The target is a (2Fe-2S) ferredoxin domain-containing protein from Bacteroidota.

Target sequence: MEKINVKICVGTMCYVMGGAELRDVIESLPQNILEHLNVSYSPCLGCGKGEQAPPFIEVNGKRIAGVSKNSLIQIVKEEVRNVI

Starting antibody Fv, each chain numbered sequentially: VH: EVQLQESGPSLVKPSQTLSLTCSVTGDSVSRDVWSWIRKFPGNKLEYMGYITYDGRTGYHPSLKSRISITRDTSKNQHYLQLSSVTTEDTATYYCANLEDDYWGEGTLVTVSA VL: DIVLTQSPATLSVTPGDSVSLSCRASQSIYNILHWYQQKSHESPRLLIKYANMRESGIPSRFSGSGSGTDFTLSINSVETEDFGMYFCQQENRLPFTFGGGTKLEIK

Backbone model:
């Protein structure tokens, strides 16, 4: 069974724009969700560049901007639903 | 190329407010985080705090009651104010963009009666 | 606060020696650990970011390794321009913190 690859941006800009909460959220997910994820922490996924606002994540290679605590939870739950 | 330069008084009396300016020249990224770091005698570095391009700030908890970091975007300058200084605030003060590794030359501020 | 403990405090070496500098974090900081060099009368200079990513313009004799709590900066064949202070820094959680430094000096 393939796991869902989730990269969390750890650049300083992402951190100060709400990314710190995303790390806490991802680490606190229930085990039945976590077991489907490969979580990694990546430098700059678009910080300080382009028109899209931080914080950024990538889910299976797709970059998503402006991620909030709540939208991260929904994104991950939807991706898990799609693989079970 | 981006250059940062600190300026301000080199001597401050105890109980006064230390005020420093960081001037940024050259091309700058529109979404930046600008930091203040100080180096004490004995080579101890302390991260003091930051200001973002949109005015958000974050401060070291031990400094939170005394520190203010502000920005004037029209002048491309950032400011550090540290109130109620003591001799223990004697240090070299740097402004920096840590993500892109831009540092000012540093300015020594001595707090002495 | 996340404490970074650097060891040794001082390394006395002859040019040509290979050395390793240690940085240990009081809790996991993943790979969010950076290494700086600071020579006398200069500003800090970033060598390695995110534990093992060498910055542009940094000689290949510098390398970084580690994750979690234990990190190492390695210098293969120290050159005379390498003497000075080396600091690790974490950006995993505010307040961002620096290690106490390792002084690399000529024997």
């Amino acid at each position: 069974m393939e796991k869902i690859n989730v990269k969390i941006c750890v650049g300083t800009m992402c951190y100060v724009m709400g990314g710190a909460e995303l790390r806490d959220v991802i680490e606190s997910l229930p085990q039945n969700i976590l077991e489907h994820l490969n979580v990694s922490y990546s430098p700059c996924l678009g910080c300080g560049k382009g028109e899209q606002a931080p914080p950024f994540i990538e889910v299976n290679g797709k970059r998503i901007a402006g991620v909030s605590k709540n939208s991260l939870i929904q994104i991950v739950k939807e991706e898990v639903r799609n693989v079970i | 190329e981006v250059q940062l330069q600190e300026s301000g008084p080199s001597l401050v009396k105890p109980s006064q407010t230390l005020s420093l300016t960081c001037s940024v020249t050259g091309d700058s990224v529109s979404r930046d985080v600008w930091s203040w770091i100080r180096k004490f005698p004995g080579n101890k570095l302390e991260y003091m705090g930051y200001i973002t391009y949109d005015g958000r700030t974050g401060y070291h908890p031990s400094l939170k009651s005394r520190i203010s970091i502000t920005r004037d975007t029209s002048k491309n300058q950032h400011y550090l104010q540290l109130s109620s200084v003591t001799t223990e605030d004697t240090a070299t003060y740097y402004c920096a963009n840590l993500e892109d590794d831009y540092w000012g030359e540093g300015t020594l501020v001595t707090v002495s009666a | 606060d996340i404490v970074l403990t650097q060891s040794p405090a001082t390394l006395s070496v002859t040019p040509g020696d290979s050395v390793s500098l240690s940085c240990r974090a009081s809790q996991s900081i993943y790979n969010i650990l950076h290494w700086y060099q600071q020579k006398s009368h200069e500003s800090p200079r970033l060598l390695i970011k995110y534990a093992n990513m060498r910055e542009s313009g940094i000689p290949s004799r510098f390398s970084g390794s580690g994750s979690g709590t234990d990190f190492t900066l390695s210098i293969n064949s120290v050159e005379t321009e390498d003497f000075g202070m080396y600091f690790c820094q974490q950006e995993n959680r505010l307040p961002f913190t620096f290690g106490g430094g390792t002084k690399l000096e000529i024997k």

All structures and binding changes here are computed predictions, not measurements.

Problem: What happens with aspartate in place of light-chain Asn92 and serine in place of light-chain Phe96, both in CDR-L3?

Solution: The variant is predicted to weaken binding. Originally, Asn92 hydrogen-bonds to target Arg23, and Phe96 rests against target Thr12 and Tyr15. Serine offers far less surface, but with no reliable pose, the cause is uncertain.

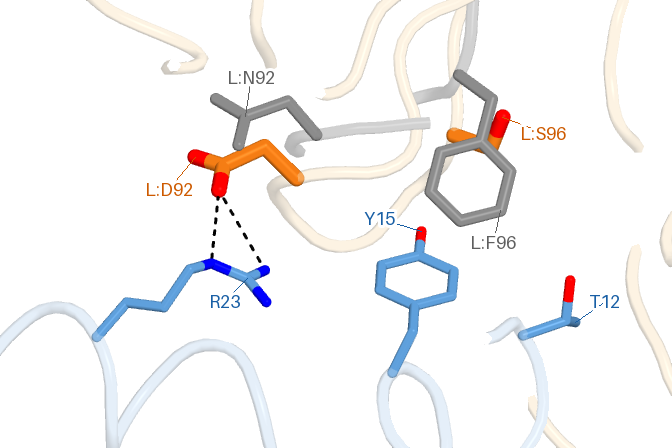
Light-chain Asn92 to aspartate and Phe96 to serine near target Thr12, Tyr15 and Arg23, with old side chains gray, new ones orange and target residues blue. In every panel, a dashed line is a polar contact in that particular model; the description keeps to bonds found in a majority of the models.

Problem: How does a variant fare with histidine in place of heavy-chain Tyr50, phenylalanine in place of light-chain Ile32 and aspartate in place of light-chain Tyr50?

Solution: Binding is predicted to weaken. The original residues cover, respectively, target Val16, Val10, and both Val10 and Pro43. Polar replacements may suit these nonpolar surfaces poorly, though the variant's pose is too uncertain to tell.

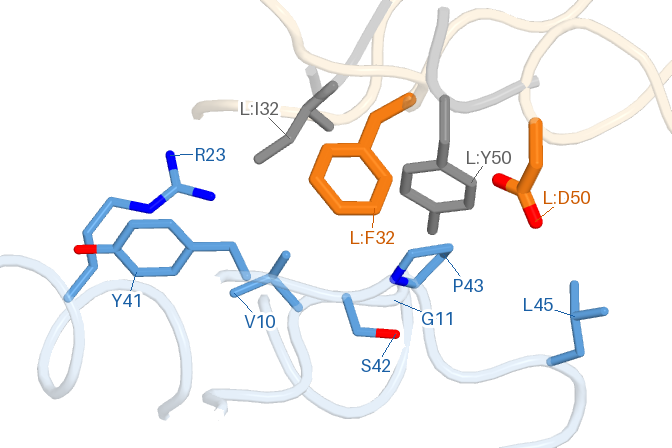
Light-chain Ile32 to phenylalanine and Tyr50 to aspartate near target Val10, Arg23, Tyr41 and Pro43.

Problem: What about isoleucine in place of heavy-chain Tyr53 and phenylalanine in place of light-chain Met53?

Solution: This pair is predicted to weaken binding. In the starting design, Tyr53 meets target Met13 and Met17, and Met53 meets target Pro43. No dependable pose emerges to explain the loss.

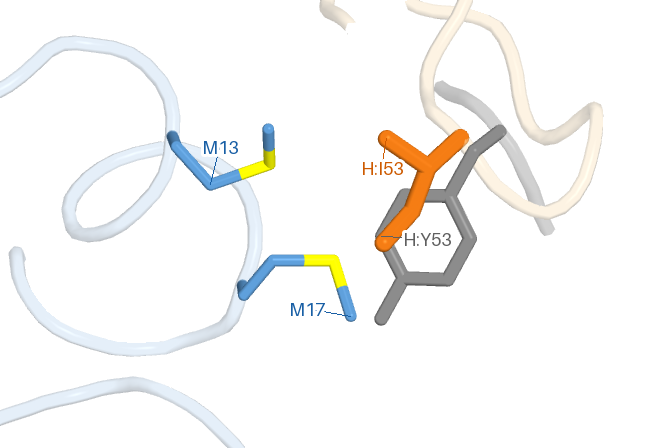
Heavy-chain Tyr53 to isoleucine beside target Met13 and Met17.

Problem: What follows from glycine in place of heavy-chain Asp101 and arginine in place of light-chain Leu94?

Solution: The variant is predicted to strengthen binding and becomes the running best. Position 101, in CDR-H3, has no lasting target contact either way, while Arg94 keeps leucine's packing and backbone hydrogen bond with target Tyr15. Contacts elsewhere come and go, leaving the gain without a clear explanation.

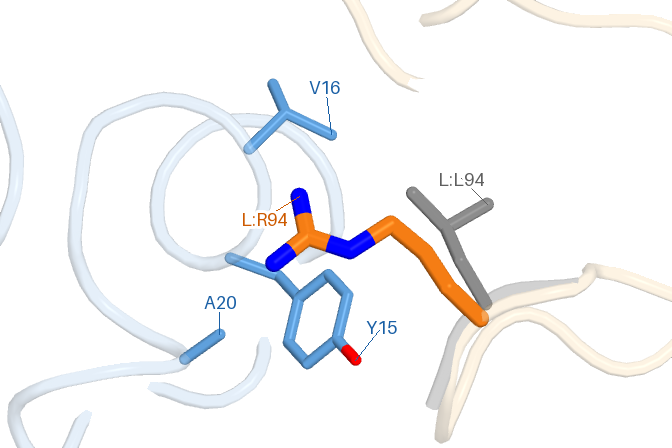
Light-chain Leu94 to arginine near target Tyr15, Val16 and Ala20.

Problem: What comes of phenylalanine in place of light-chain Asn31 and tryptophan in place of light-chain Phe96?

Solution: These changes are predicted to strengthen binding, and both join the running best. Asn31, in CDR-L1, only grazes target Pro43, whereas phenylalanine spreads across target Val10, Tyr41, Ser42 and Pro43. Trp96 covers the same helical target residues as Phe96 in the previous best: Thr12, Tyr15 and Val16. More buried nonpolar surface plausibly helps, though neither change is tested alone.

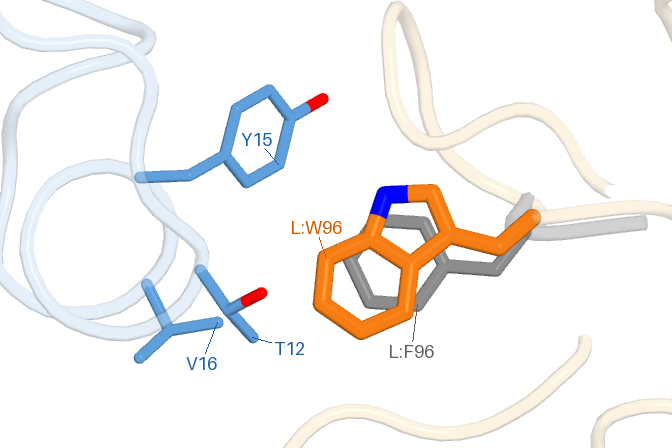
Light-chain Phe96 to tryptophan beside target Thr12, Tyr15 and Val16.

Problem: How does binding respond to serine in place of heavy-chain Arg31, asparagine in place of heavy-chain Asp54 and serine in place of light-chain Asn92?

Solution: It is predicted to weaken. Position 31 stays marginal, and Ser92 preserves the bonds to target Arg23. Asn54 merely brushes target Met17, where aspartate packed, and heavy-chain Thr52 and Tyr53 also lose that methionine, which may account for the decline.

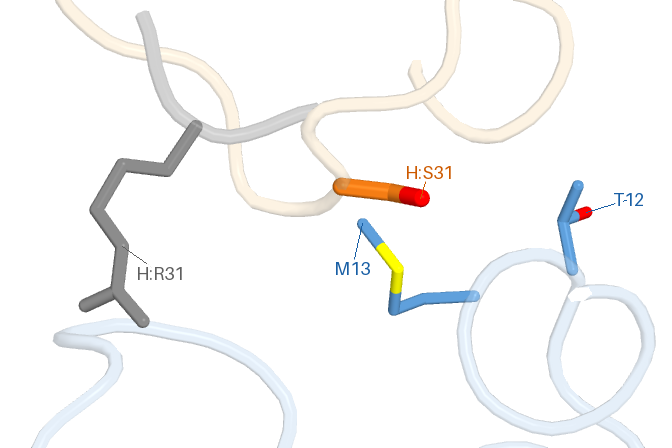
Heavy-chain Arg31 to serine near target Thr12 and Met13, with the old binder laid onto the new pose.

Problem: What results from leucine in place of heavy-chain Arg56 and glycine in place of light-chain Asn92?

Solution: The pair is predicted to weaken binding. Arg56, in CDR-H2, lies against target Met17 and bonds to its backbone; leucine cannot form that bond and scarcely reaches it. Gly92 bonds through its backbone to target Tyr15 and Arg23 but lacks asparagine's side-chain bond. Either loss could matter.

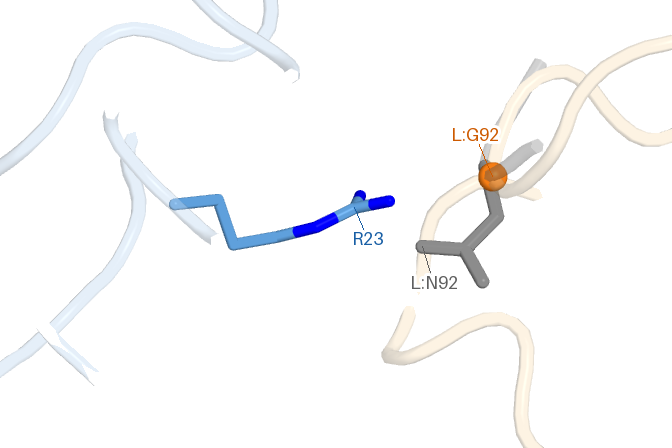
Light-chain Asn92 to glycine beside target Arg23.

Problem: What happens with arginine in place of light-chain Glu91 and leucine in place of light-chain Arg94?

Solution: Predicted binding is about the same, so the running best stands. Despite its reversed charge, position 91 still hydrogen-bonds to target Thr12, whose hydroxyl can donate or accept. Position 94 holds target Tyr15 as before.

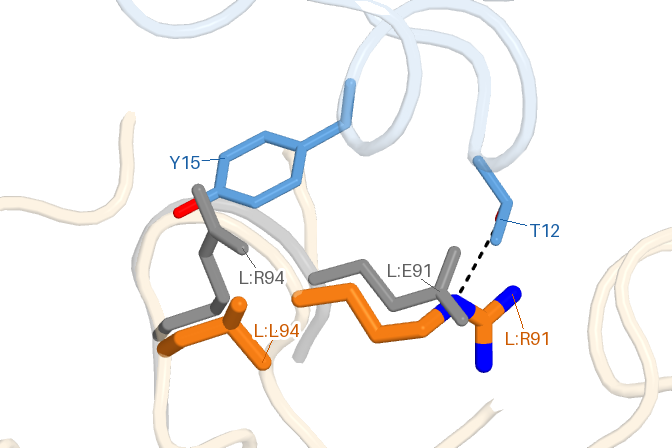
Light-chain Glu91 to arginine and Arg94 to leucine near target Thr12 and Tyr15.

Problem: What about valine in place of heavy-chain Tyr50 and asparagine in place of light-chain Arg93?

Solution: This variant is predicted to weaken binding greatly. The short valine loses tyrosine's contact with target Val16. Arg93 forms a salt bridge with target Asp24, despite the like charge of target Arg23 nearby, and neutral asparagine gives that up. Both losses may contribute.

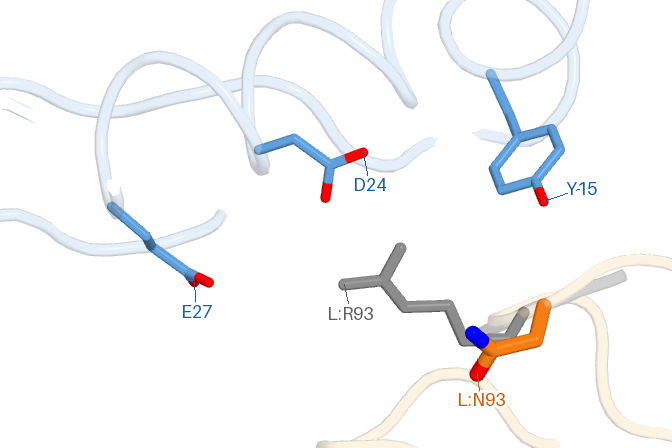
Light-chain Arg93 to asparagine near target Tyr15, Asp24 and Glu27.

Problem: How does a variant fare with isoleucine in place of heavy-chain Tyr50 and glycine in place of heavy-chain Asp100?

Solution: Binding is predicted to weaken. Isoleucine still reaches target Val16, and glycine loses only a faint contact with target Lys49. However, neighboring heavy-chain Thr52 and Asp54 slip off target Val16 and Met17, respectively, suggesting that CDR-H2 sits less snugly.

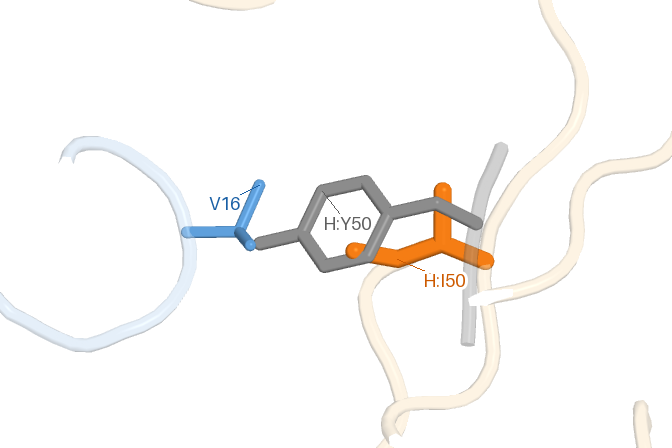
Heavy-chain Tyr50 to isoleucine beside target Val16.

Problem: What follows from tryptophan in place of heavy-chain Tyr53, valine in place of heavy-chain Arg56 and tyrosine in place of light-chain Trp96?

Solution: Together they are predicted to weaken binding sharply. Trp53 adds target Pro54 to its methionine contacts, but Val56 loses target Met17, and Tyr96 retains only target Tyr15, leaving Thr12 and Val16. Reduced coverage of the helix probably outweighs the addition.

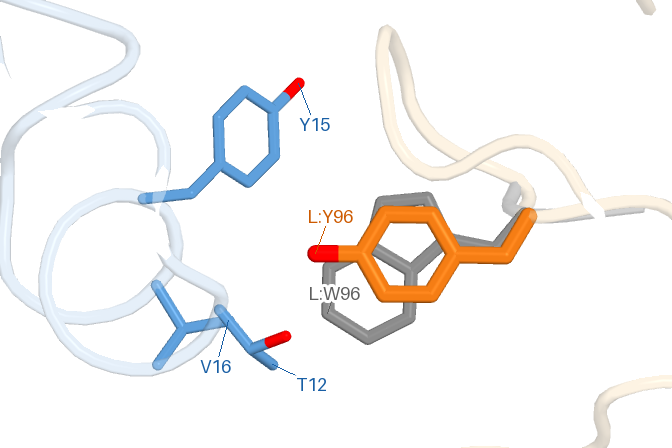
Light-chain Trp96 to tyrosine near target Thr12, Tyr15 and Val16.

Problem: What comes of tyrosine in place of heavy-chain Val33 and tryptophan in place of light-chain Arg93?

Solution: The changes are predicted to weaken binding by a wide margin. Tyr33, in CDR-H1, touches target Thr12, Met13 and Val16 as valine does, but heavy-chain Glu99 loses its backbone bonds to the first two, perhaps through crowding. Trp93 forfeits the salt bridge to target Asp24, a loss shared by both variants at this position.

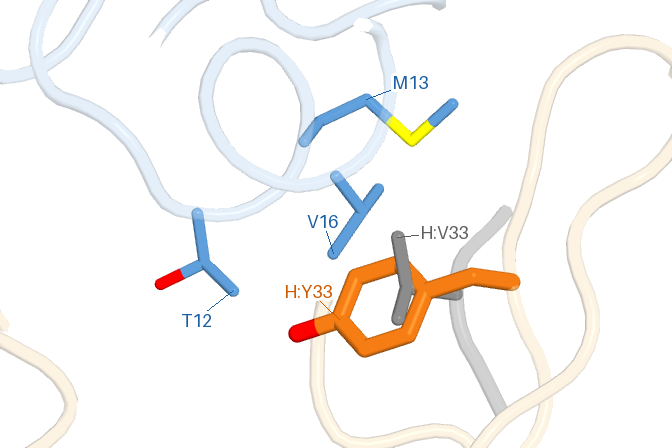
Heavy-chain Val33 to tyrosine beside target Thr12, Met13 and Val16.

Problem: What results from glutamate in place of light-chain Phe31 and glutamine in place of light-chain Asn92?

Solution: Binding is predicted to weaken substantially. Glutamate abandons the ring's whole patch on the target, likely because a charged group suits it poorly. Gln92 still hydrogen-bonds to target Arg23 but loses the backbone bond.

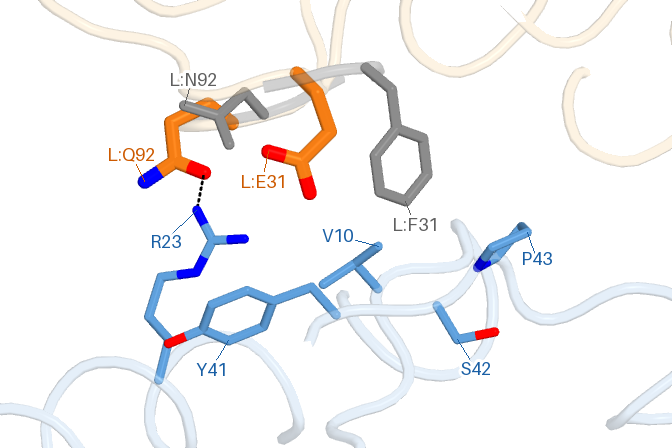
Light-chain Phe31 to glutamate and Asn92 to glutamine near target Val10, Arg23, Tyr41, Ser42 and Pro43.

Problem: What about leucine in place of heavy-chain Tyr53 and arginine in place of light-chain Phe31?

Solution: This variant is predicted to weaken binding. Leucine keeps target Met13 and Met17, whereas Arg31 finds no stable partner. The vacated patch around target Pro43 is the likelier cause.

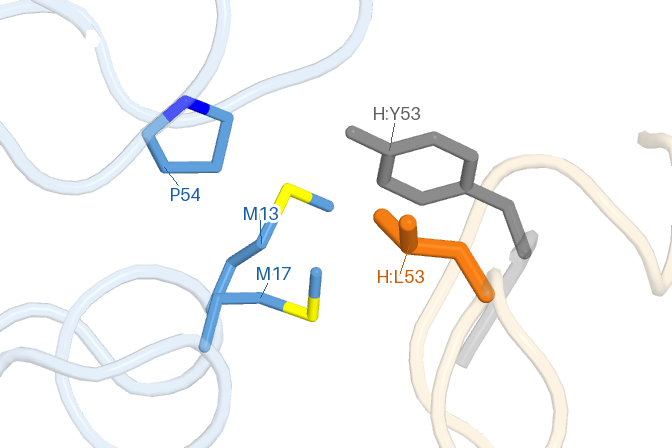
Heavy-chain Tyr53 to leucine near target Met13, Met17 and Pro54.

Problem: How does binding respond to phenylalanine in place of heavy-chain Tyr50 and isoleucine in place of heavy-chain Tyr53?

Solution: It is predicted to stay roughly level, and neither change is kept. Phe50 still covers target Val16, and Ile53 both target methionines, so the tyrosine hydroxyls appear dispensable. Isoleucine's earlier poor showing may reflect its partner change or the different background.

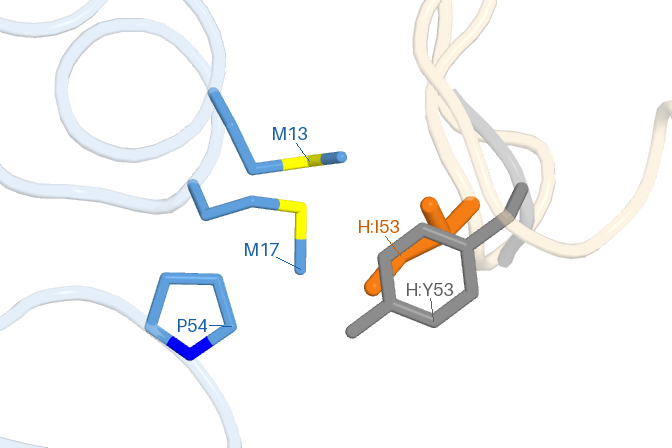
Heavy-chain Tyr53 to isoleucine near target Met13, Met17 and Pro54.

Problem: What happens with serine in place of light-chain Phe31 and arginine in place of light-chain Glu91?

Solution: The pair is predicted to weaken binding. Serine loses all of phenylalanine's contacts, and Arg91 only skims target Thr12 and Tyr15, without glutamate's hydrogen bond. Since Arg91 was tolerated earlier, the missing ring is the stronger suspect.

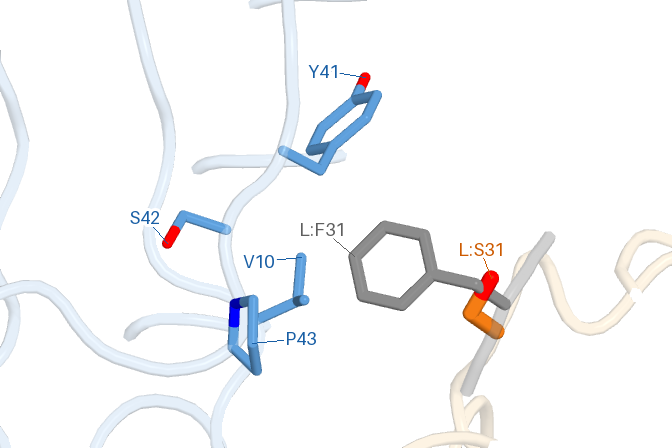
Light-chain Phe31 to serine near target Val10, Tyr41, Ser42 and Pro43.

Problem: What follows from lysine in place of light-chain Tyr30, arginine in place of light-chain Glu91 and leucine in place of light-chain Arg94?

Solution: The variant is predicted to strengthen binding and becomes the running best. Lys30, in CDR-L1, keeps tyrosine's contact with target Tyr41 and adds a salt bridge to target Glu27, although target Arg23 is close. Positions 91 and 94 still hold target Thr12 and Tyr15. Those two changes together were neutral earlier, so the gain points to lysine, probably through its charge pairing.

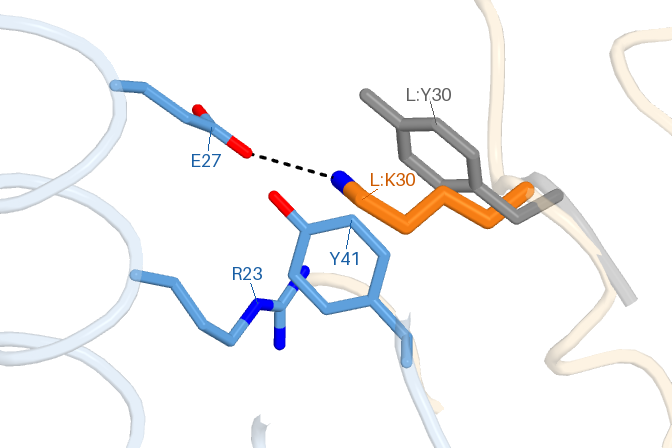
Light-chain Tyr30 to lysine near target Arg23, Glu27 and Tyr41.

This variant is the best overall, predicted to bind far more strongly than the start, with a confidently modelled interface. It carries heavy-chain Gly101 and light-chain Lys30, Phe31, Arg91 and Trp96, with light-chain Leu94 restored.

Final sequence: VH: EVQLQESGPSLVKPSQTLSLTCSVTGDSVSRDVWSWIRKFPGNKLEYMGYITYDGRTGYHPSLKSRISITRDTSKNQHYLQLSSVTTEDTATYYCANLEDGYWGEGTLVTVSA VL: DIVLTQSPATLSVTPGDSVSLSCRASQSIKFILHWYQQKSHESPRLLIKYANMRESGIPSRFSGSGSGTDFTLSINSVETEDFGMYFCQQRNRLPWTFGGGTKLEIK

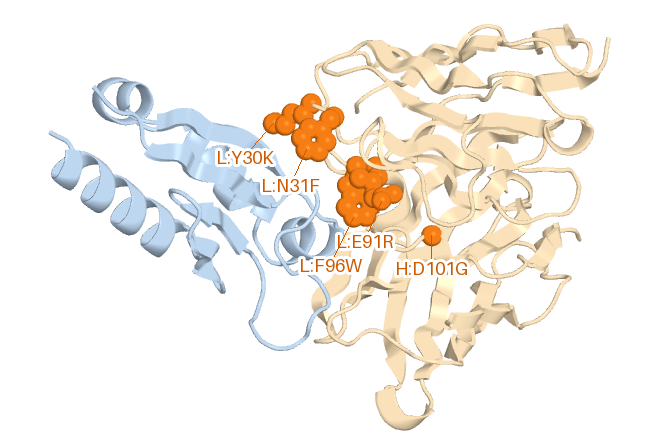
The final complex, with the target pale blue, the binder pale orange and side chains that differ from the start as orange spheres.

The predictions favor large aromatics at light-chain 31, over target Val10 and Tyr41 through Pro43, and at light-chain 96, over target Thr12, Tyr15 and Val16. They favor positive charges at light-chain 30 and 93, facing target Glu27 and Asp24, and asparagine at light-chain 92 for target Arg23. Light-chain 91 and 94 are more permissive.

On the heavy chain, they favor tyrosine or phenylalanine at 50 against target Val16, a hydrophobic side chain at 53 against target Met13 and Met17, and Arg56 beside Met17, with Val33 and Glu99 retained near target Thr12. Although most evidence comes from combined changes, the predictions argue against polar or charged residues at light-chain 31, losing light-chain Arg93, and short aliphatic side chains at heavy-chain 50 or 56.